The target is the SprT-like domain-containing protein from Jeotgalicoccus.

Target sequence: MDEKELLKYAVTFSKKFFNVDFNIPLRISNRMTAKLGAFVIKTRYNRVINEEIVMSKSFIDNNPRHVILDVLHHECVHFCLYRINKPYRDQDDYFKNTLKKLNISLTRTYRYKGILHHYQCMHCNYKFTKRMKGYEKRYVCVRCHSRFAYLGQSNESPYIDF

Starting minibinder sequence: QTQTITIFSDDPTLTLTITEIESSGGYEYKATIEDDKKSKPKTFRLRAKSIDDFGPDFDADDVEDILDHLEQ

In silico complex, binder last:
């Protein structure tokens, strides 16, 4: 499945079940591996500056179509309820009941096959891995405040629960 | 300046709040991560050239990478 197909499903679902126009960006992220998908709201000075749905490429590449759509619809429920000013957070009873009525899963286990990036603190020599590429460009060592060196990548294939 | 990033996913919902730290360099920010399972908030420091580095391009992956960084 690609972004074009996902967008078609998001538009159809949002209109059919909530009478909401799906008019926000939808993208597939190569970096997202800890989440299957997300509805993201960014605010600055209490003003919304961005809204989007993001889907994990690793999840999409390693799971069947019906599982991918279950997660996409889950994120669409967040968006639709948010738009109509209903309780829209995962722990809200209204949200949970909406998922139940639509036969959408609250949580799922999925197969992960993805790339891990290896880093080392240039001061204390501590080595670690992240699913994010470019971690050394954004962050410094919490203990040393020194920069990280990028050591390369490797492949991983565990099951991940969300 | 304060920027809040709320991420809604299968479980849990995460909120990241970023606030400038008053410092001589102007490159440090306080970040607080909260979830809707009522865990204690986690607070840590970030370094960035400006608050705009946390603009529209800062996403759910960045929040998860921050969380992974804190779990080291």
């Amino acid at each position: 499945m690609d972004e074009k197909e996902l967008l078609k499903y998001a538009v159809t679902f949002s209109k059919k079940f909530f009478n909401v126009d799906f008019n926000i960006p939808l993208r597939i992220s190569n970096r997202m591996t800890a989440k299957l998908g997300a509805f993201v709201i960014k605010t600055r000075y209490n003003r919304v500056i961005n809204e989007e749905i993001v889907m994990s490429k690793s999840f999409i590449d390693n799971n069947p179509r019906h599982v991918i759509l279950d997660v996409l619809h889950h994120e669409c429920v967040h968006f639709c309820l948010y738009r109509i000013n209903k309780p829209y957070r995962d722990q809200d009873d209204y949200f949970k009941n909406t998922l139940k009525k639509l036969n959408i899963s609250l949580t799922r286990t999925y197969r992960y096959k993805g790339i891990l990036h290896h880093y080392q603190c240039m001061h204390c020599n501590y080595k670690f891995t992240k699913r994010m590429k470019g971690y050394e460009k954004r962050y410094v060592c919490v203990r040393c405040h020194s920069r990280f060196a990028y050591l390369g990548q490797s492949n991983e294939s565990p099951y991940i629960d969300f | 300046q304060t920027q809040t990033i709320t991420i809604f996913s299968d479980d849990p919902t995460l909120t990241l709040t970023i606030t400038e730290i008053e410092s001589s360099g102007g490159y440090e920010y306080k970040a607080t991560i909260e979830d809707d399972k009522k865990s204690k908030p986690k607070t840590f420091r970030l370094r960035a050239k400006s608050i705009d580095d946390f603009g529209p391009d800062f996403d759910a992956d960045d929040v998860e990478d921050i969380l992974d960084h804190l779990e080291q």

All structures and binding outcomes here are computational predictions, and none has been measured.

How does the starting design, the first template, respond to Leu14Phe and Asp68Lys? Binder Leu14, in strand 2, grazes target Lys35, while Asp68, in helix 2, contacts target Lys130 and forms a salt bridge with Arg131.

Result: Predicted affinity is about the same, and the template stays. Phe14 remains peripheral and Lys68 finds no steady partner, suggesting that the Asp68 contacts are dispensable here.

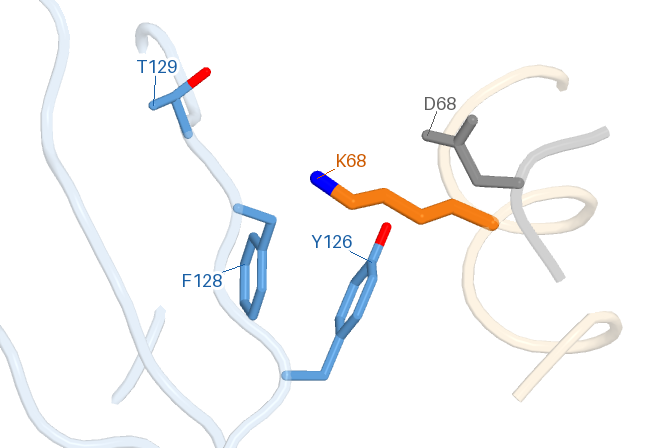
Asp68Lys near target Tyr126, Phe128 and Thr129, with the old side chain gray, the new one orange and target residues blue. Dashes in these pictures mark polar contacts in a single prediction; the text follows the consensus of the predictions, so the two can differ.

What does Ser9Glu do? This binder loop serine hydrogen-bonds to target Lys35 and, through its backbone, to His74 and His78.

Result: The variant is predicted to bind worse. It cannot be placed reliably on the target; possibly the longer, charged side chain fits this loop poorly.

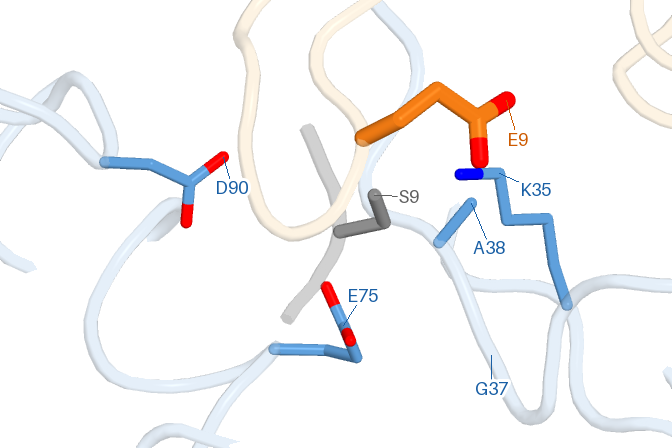
Ser9Glu with target Lys35, Glu75 and Asp90.

What follows from combining Thr13Trp, Pro56Tyr and Asp65Thr? In the binder, Thr13 of strand 2 hydrogen-bonds to target Asp90, Pro56 of helix 1 skims target Lys42 and Asn50, and Asp65 of helix 2 rests against target Met132.

Result: This variant scores below the template. No dependable binding arrangement emerges, and the loss cannot be assigned to any one substitution.

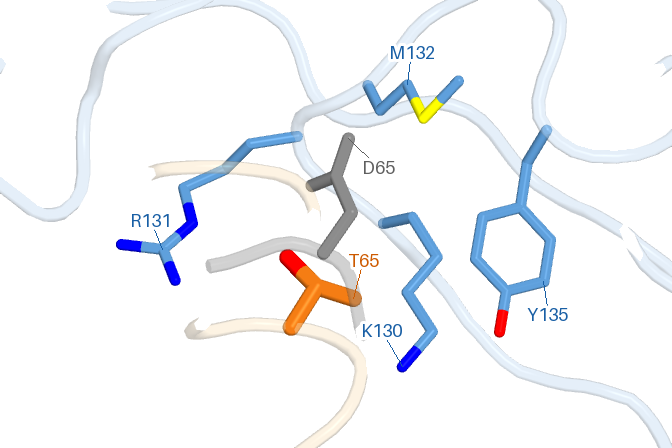
Asp65Thr, overlaid on the template's pose, with target Arg131, Met132 and Tyr135.

How do Phe8Ser, Glu22Ser and Asp36Glu fare together? Binder Phe8, in strand 1, pairs its backbone with target Phe39 and lies against Phe39, Ile41, His78, Tyr88 and Arg89. In the binder's loops, Glu22 has no steady contact and Asp36 touches target Gln91.

Result: The variant scores level with the template and is not kept. Ser8 retains the backbone pairing and touches target His78, Ser22 stays free, and Glu36 still meets target Gln91. The backbone at position 8 may matter more than the ring.

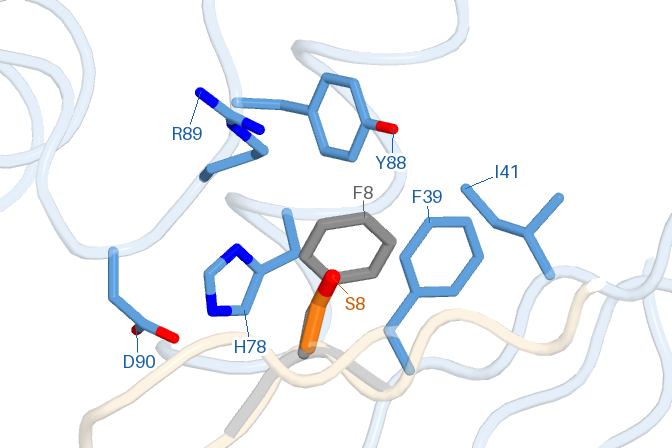
Phe8Ser with target Phe39, Ile41, His78 and Tyr88.

What happens with Thr4Pro and Asp10Glu? Binder Thr4, in strand 1, pairs its backbone with target Thr43, and loop residue Asp10 touches target His74 and Thr107, close to Glu75.

Result: Predicted affinity decreases, and the binder's placement becomes uncertain. Proline lacks a backbone amide hydrogen and could disrupt strand pairing, though Glu10 may also contribute.

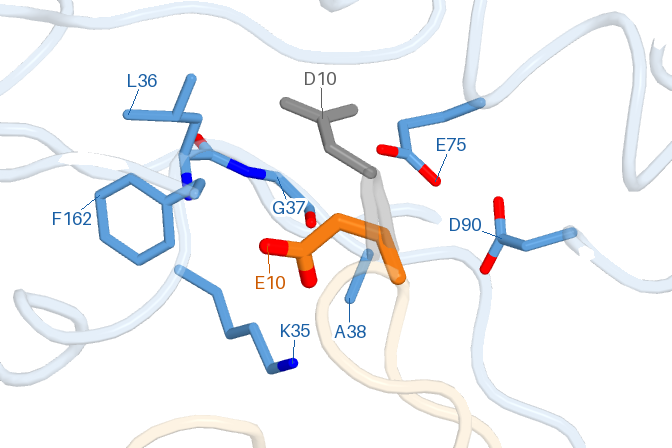
Asp10Glu, overlaid on the template's pose, with target Lys35, Glu75 and Asp90.

What is the effect of Gly55Ile with Asp61Glu? The backbone of binder Gly55, in helix 1, hydrogen-bonds to target Lys42. Binder Asp61, in helix 2, hydrogen-bonds to target Ser29 and forms a salt bridge with Arg31.

Result: The variant is predicted to bind better and becomes the template. Glu61 forms a salt bridge with target Arg27, keeps the Ser29 bond and lies along Arg31 and Met32, while Ile55 only brushes target Arg44. Glutamate's extra reach plausibly helps, although this pair does not isolate it.

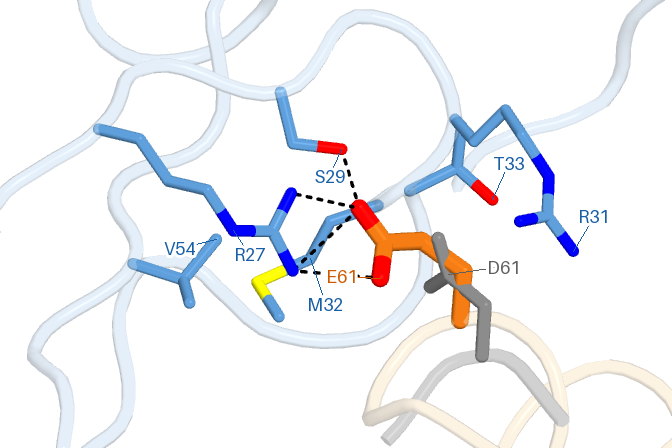
Asp61Glu with target Arg27, Ser29, Arg31 and Met32.

How does Gln3Leu compare? Binder Gln3, in strand 1, makes only glancing contact with target Lys42, Thr43 and Arg44.

Result: Predicted affinity increases, and Leu3 is carried forward. Its own contacts remain light, but binder Ile55 now leans on target Ile49 and binder Asp52 forms a salt bridge with target Arg44, while other salt bridges are lost. The benefit may be indirect.

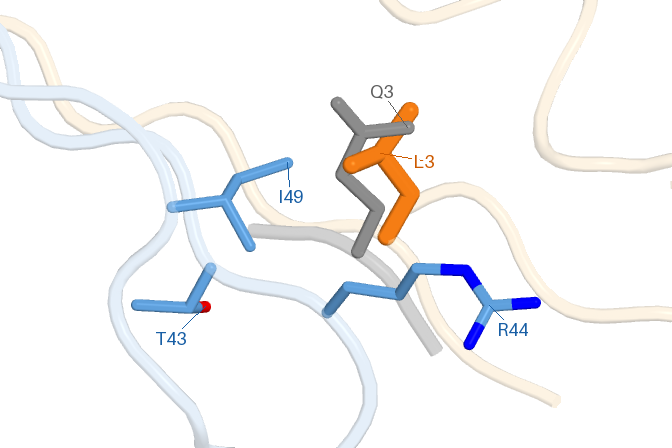
Gln3Leu with target Thr43, Arg44 and Ile49.

What does Glu61Asp do on its own? Binder Glu61 pairs its charge with target Arg27, hydrogen-bonds to Ser29 and lies against Ser29, Arg31 and Met32.

Result: The variant scores far below the template. Asp61 still reaches target Arg27 and Ser29 but packs less extensively, and binder Asp59 loses a salt bridge to target Lys42. The longer side chain probably fits better, though these modest changes hardly explain so large a drop.

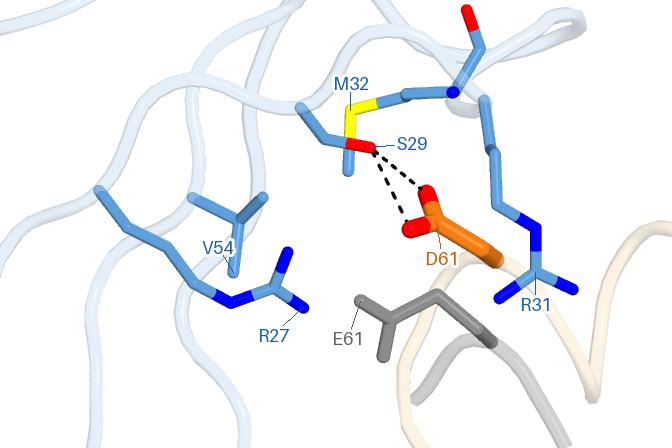
Glu61Asp with target Arg27, Ser29, Arg31 and Met32.

What comes of Asp10Asn? In the template, this binder loop aspartate touches target Thr107 and hydrogen-bonds to the backbone of Arg108.

Result: The variant is a better predicted binder and becomes the template. Asn10 settles against target His74. Removing a negative charge in the neighborhood of target Glu75 might help, but the contacts offer no clear explanation.

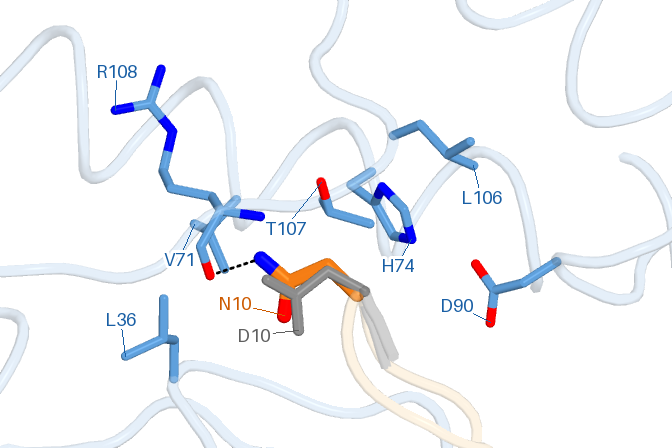
Asp10Asn with target Val71, His74, Thr107 and Arg108.

How do Pro12Gly and Asp68Glu perform? The backbone of binder loop residue Pro12 hydrogen-bonds to target Lys35, and binder Asp68 now forms a salt bridge with target Lys130.

Result: The pair scores above the template, and both are kept. Glu68 preserves the salt bridge, while Gly12 makes little contact. Nearby, binder Asp11 gains a salt bridge to target Lys35, and the Asn10 backbone bonds to target Glu75. Glycine may let the loop adjust, but neither substitution can be credited alone.

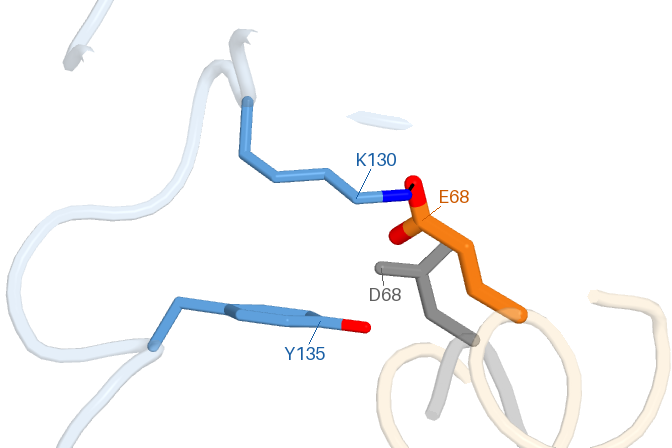
Asp68Glu with target Lys130 and Tyr135.

What does Asn10Asp do in this setting? Binder Asn10 touches target Val71 and His74, with a backbone hydrogen bond to Glu75.

Result: Predicted affinity hardly moves, so Asn10 stays. Asp10 still touches target His74 and sits near the like-charged Glu75. The earlier advantage of asparagine therefore seems to depend on the surrounding loop.

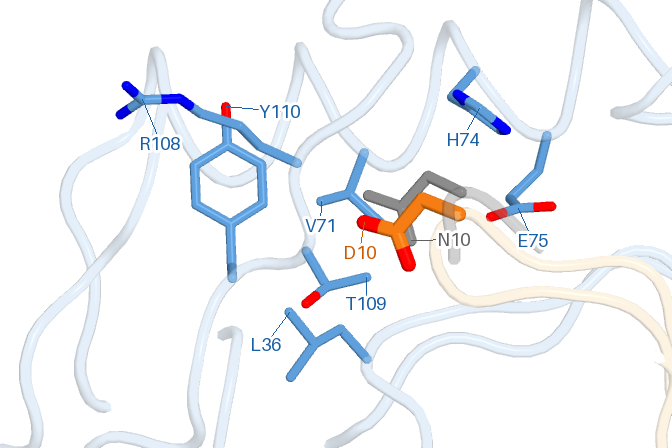
Asn10Asp with target Val71, His74 and Glu75.

How does Glu61Met fare? Binder Glu61 combines polar bonds to target Arg27 and Ser29 with packing that includes Arg31 and Met32.

Result: This variant is predicted to bind far worse. Met61 still lies against target Arg31 and Met32 but makes neither the salt bridge nor the hydrogen bond. Taken with the aspartate result, this suggests that the site needs both a carboxylate and sufficient length.

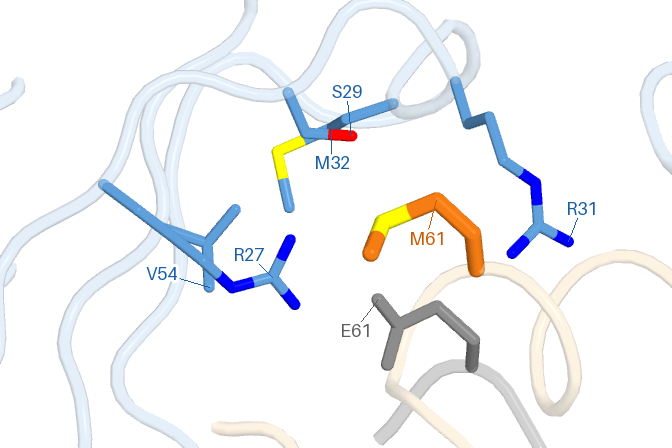
Glu61Met with target Arg27, Ser29, Arg31 and Met32.

What happens when Ile7Val, Asn10Met and Glu64His come together? Binder Ile7, in strand 1, touches target Lys35 and Val40; Asn10 meets target Val71, His74 and Glu75; and Glu64, in helix 2, hydrogen-bonds to the target backbone from Thr33 to Lys35.

Result: Predicted affinity increases, and all three enter the template. Val7 keeps the same partners, while His64 retains only contact with target Ala34. Met10 spreads across target Asp70, Val71, His74, Ser105, Thr107 and Arg108, and binder Asp11 gains a salt bridge to that arginine. Flexible, nonpolar methionine may fill this site better, although its share is not isolated.

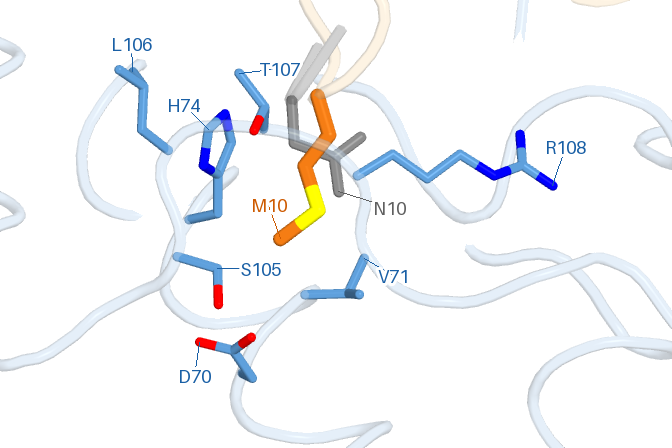
Asn10Met with target Asp70, Val71, His74, Ser105, Thr107 and Arg108.

What is the combined effect of Leu3Gln, Met10Asp and Glu61Asp? Binder Leu3 rests on target Arg44, Met10 occupies the site around target His74 and Thr107, and Glu61 bonds to target Arg27 and Ser29.

Result: The variant is a much poorer predicted binder. Gln3 hydrogen-bonds to target Lys42, Asp10 trades broad packing for backbone bonds beside the negative target Glu75, and Asp61 keeps its polar partners but loses target Met32. Lost packing is a plausible cause, though Glu61Asp alone was already very costly.

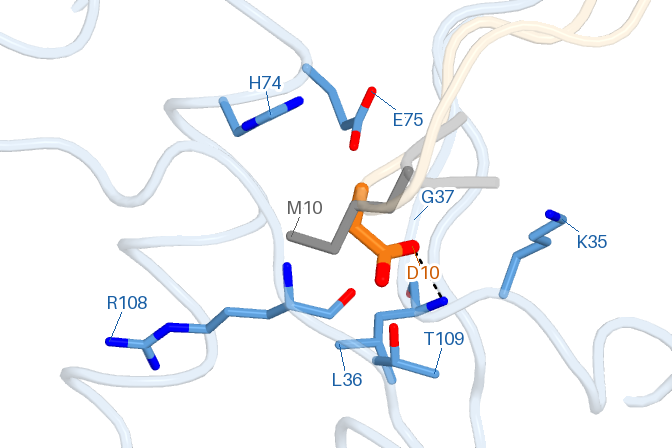
Met10Asp with target Leu36, His74, Glu75 and Arg108.

How do Thr4Ala and Glu68Gln compare with the template? Binder Thr4 pairs its backbone with target Thr43, and Glu68 forms a salt bridge with target Lys130.

Result: The variant scores about the same, and neither substitution is kept. Ala4 maintains the pairing, and Gln68 touches target Lys130 without a salt bridge. Neither the threonine hydroxyl nor this charge appears essential.

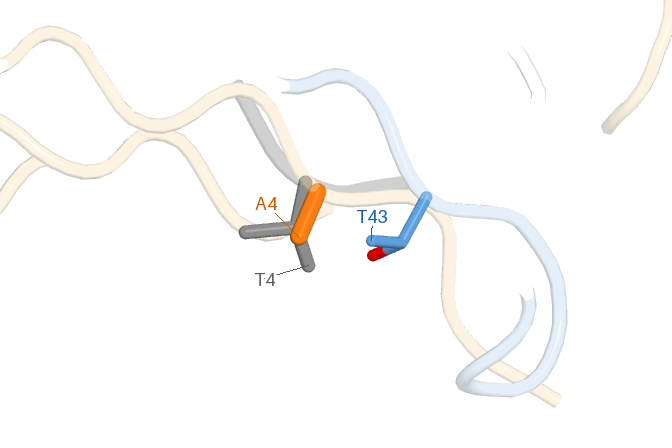
Thr4Ala with target Thr43.

What do Phe8His and Ser9Arg do together? Binder Phe8 sits among target Phe39, Ile41, His78 and Tyr88, while Ser9 hydrogen-bonds to target Lys35 and touches Ala38.

Result: Predicted affinity decreases sharply. His8 keeps the backbone pairing and much of the packing, but Arg9 loses the hydrogen bond and places a positive charge beside target Lys35. Binder Asp11 also loses its salt bridge to target Arg108. Repulsion or crowding at position 9 is plausible, though His8 may contribute.

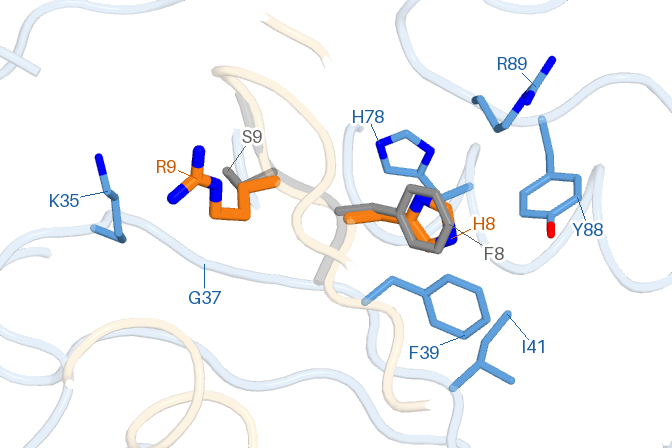
Phe8His and Ser9Arg with target Lys35, Phe39, His78 and Tyr88.

What follows from Thr13Arg? Binder Thr13, in strand 2, now only grazes target Asp90.

Result: Predicted binding is essentially unchanged, and the template stays. Arg13 lies near the positive target Arg89 and forms no salt bridge with Asp90, so this position seems to contribute little here.

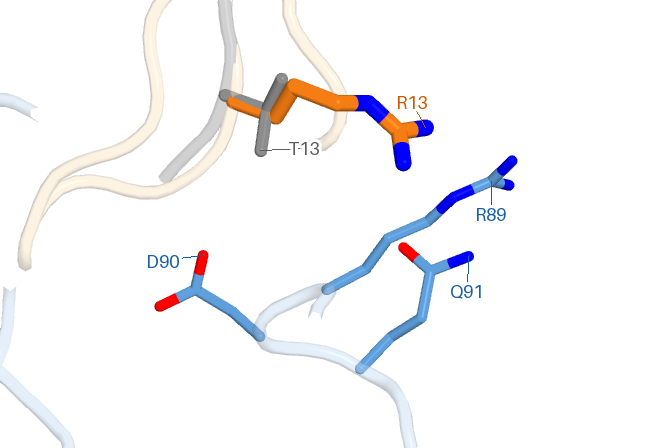
Thr13Arg with target Arg89, Asp90 and Gln91.

How does a variant with Phe8Val and His64Val fare? The ring of binder Phe8 contacts target Phe39, Ile41, His78 and Tyr88, and binder His64 touches target Ala34.

Result: It scores on a par with the template, which is retained. Val8 keeps the backbone pairing and touches target Phe39 and His78, while Val64 shifts to target Lys35. As with serine, the ring at position 8 appears replaceable, although compensation by the accompanying substitution is possible.

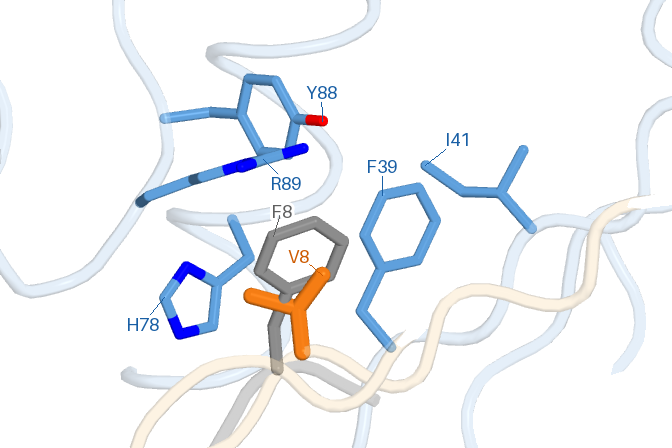
Phe8Val with target Phe39, Ile41, His78 and Tyr88.

What does His69Leu do? Binder His69, in helix 2, lies against target Tyr135, Tyr139 and Val142, and hydrogen-bonds to Tyr135 and the Val140 backbone.

Result: Predicted affinity stays similar, and His69 remains. Leu69 loses the hydrogen bonds but still touches target Tyr139 and Val142, so nonpolar contact may be enough.

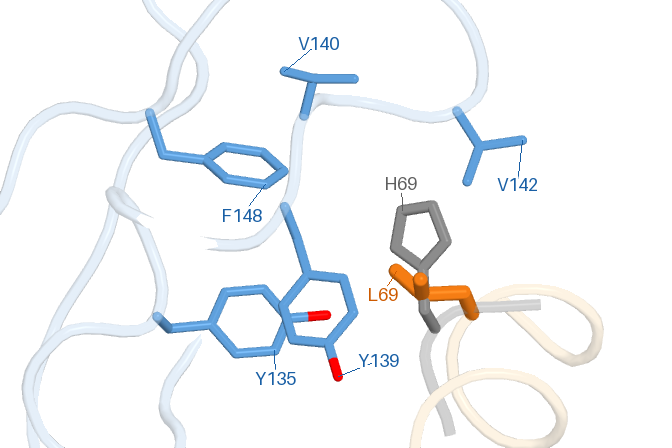
His69Leu with target Tyr135, Tyr139, Val140 and Val142.

The best design overall carries Gln3Leu, Ile7Val, Asp10Met, Pro12Gly, Gly55Ile, Asp61Glu, Glu64His and Asp68Glu. It is predicted to bind far better than the starting design, and its interface is modelled with confidence.

Final sequence: QTLTITVFSMDGTLTLTITEIESSGGYEYKATIEDDKKSKPKTFRLRAKSIDDFIPDFDAEDVHDILEHLEQ

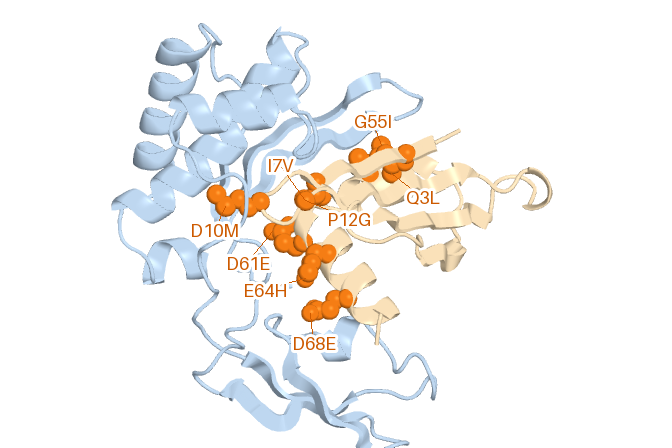
The final complex, with the target pale blue, the binder pale orange and side chains that differ from the start as orange spheres.

The predictions favor a binder whose first strand pairs, through the backbone of positions 2, 4, 6 and 8, with target Tyr45, Thr43, Ile41 and Phe39. Smaller side chains are tolerated at 4 and 8 when that pairing survives, and leucine is preferred to glutamine at 3. The clearest side-chain preference is glutamate at binder position 61, long enough to lie along target Arg31 and Met32 while bonding to Arg27 and Ser29.

In the binder's loop, the predictions favor serine at 9 beside target Lys35 and, as parts of combined substitutions, methionine at 10 and glycine at 12. Binder Asp11, Asp52, Asp59 and Asp62 complement target arginines in the model, though none is varied. Binder positions 64, 68 and 69 appear more forgiving.

The substitutions to avoid, on these predictions, are aspartate or methionine at binder position 61 and glutamate at 9. Arginine at 9 and proline within the pairing strand are also suspect, although each appears only alongside another substitution.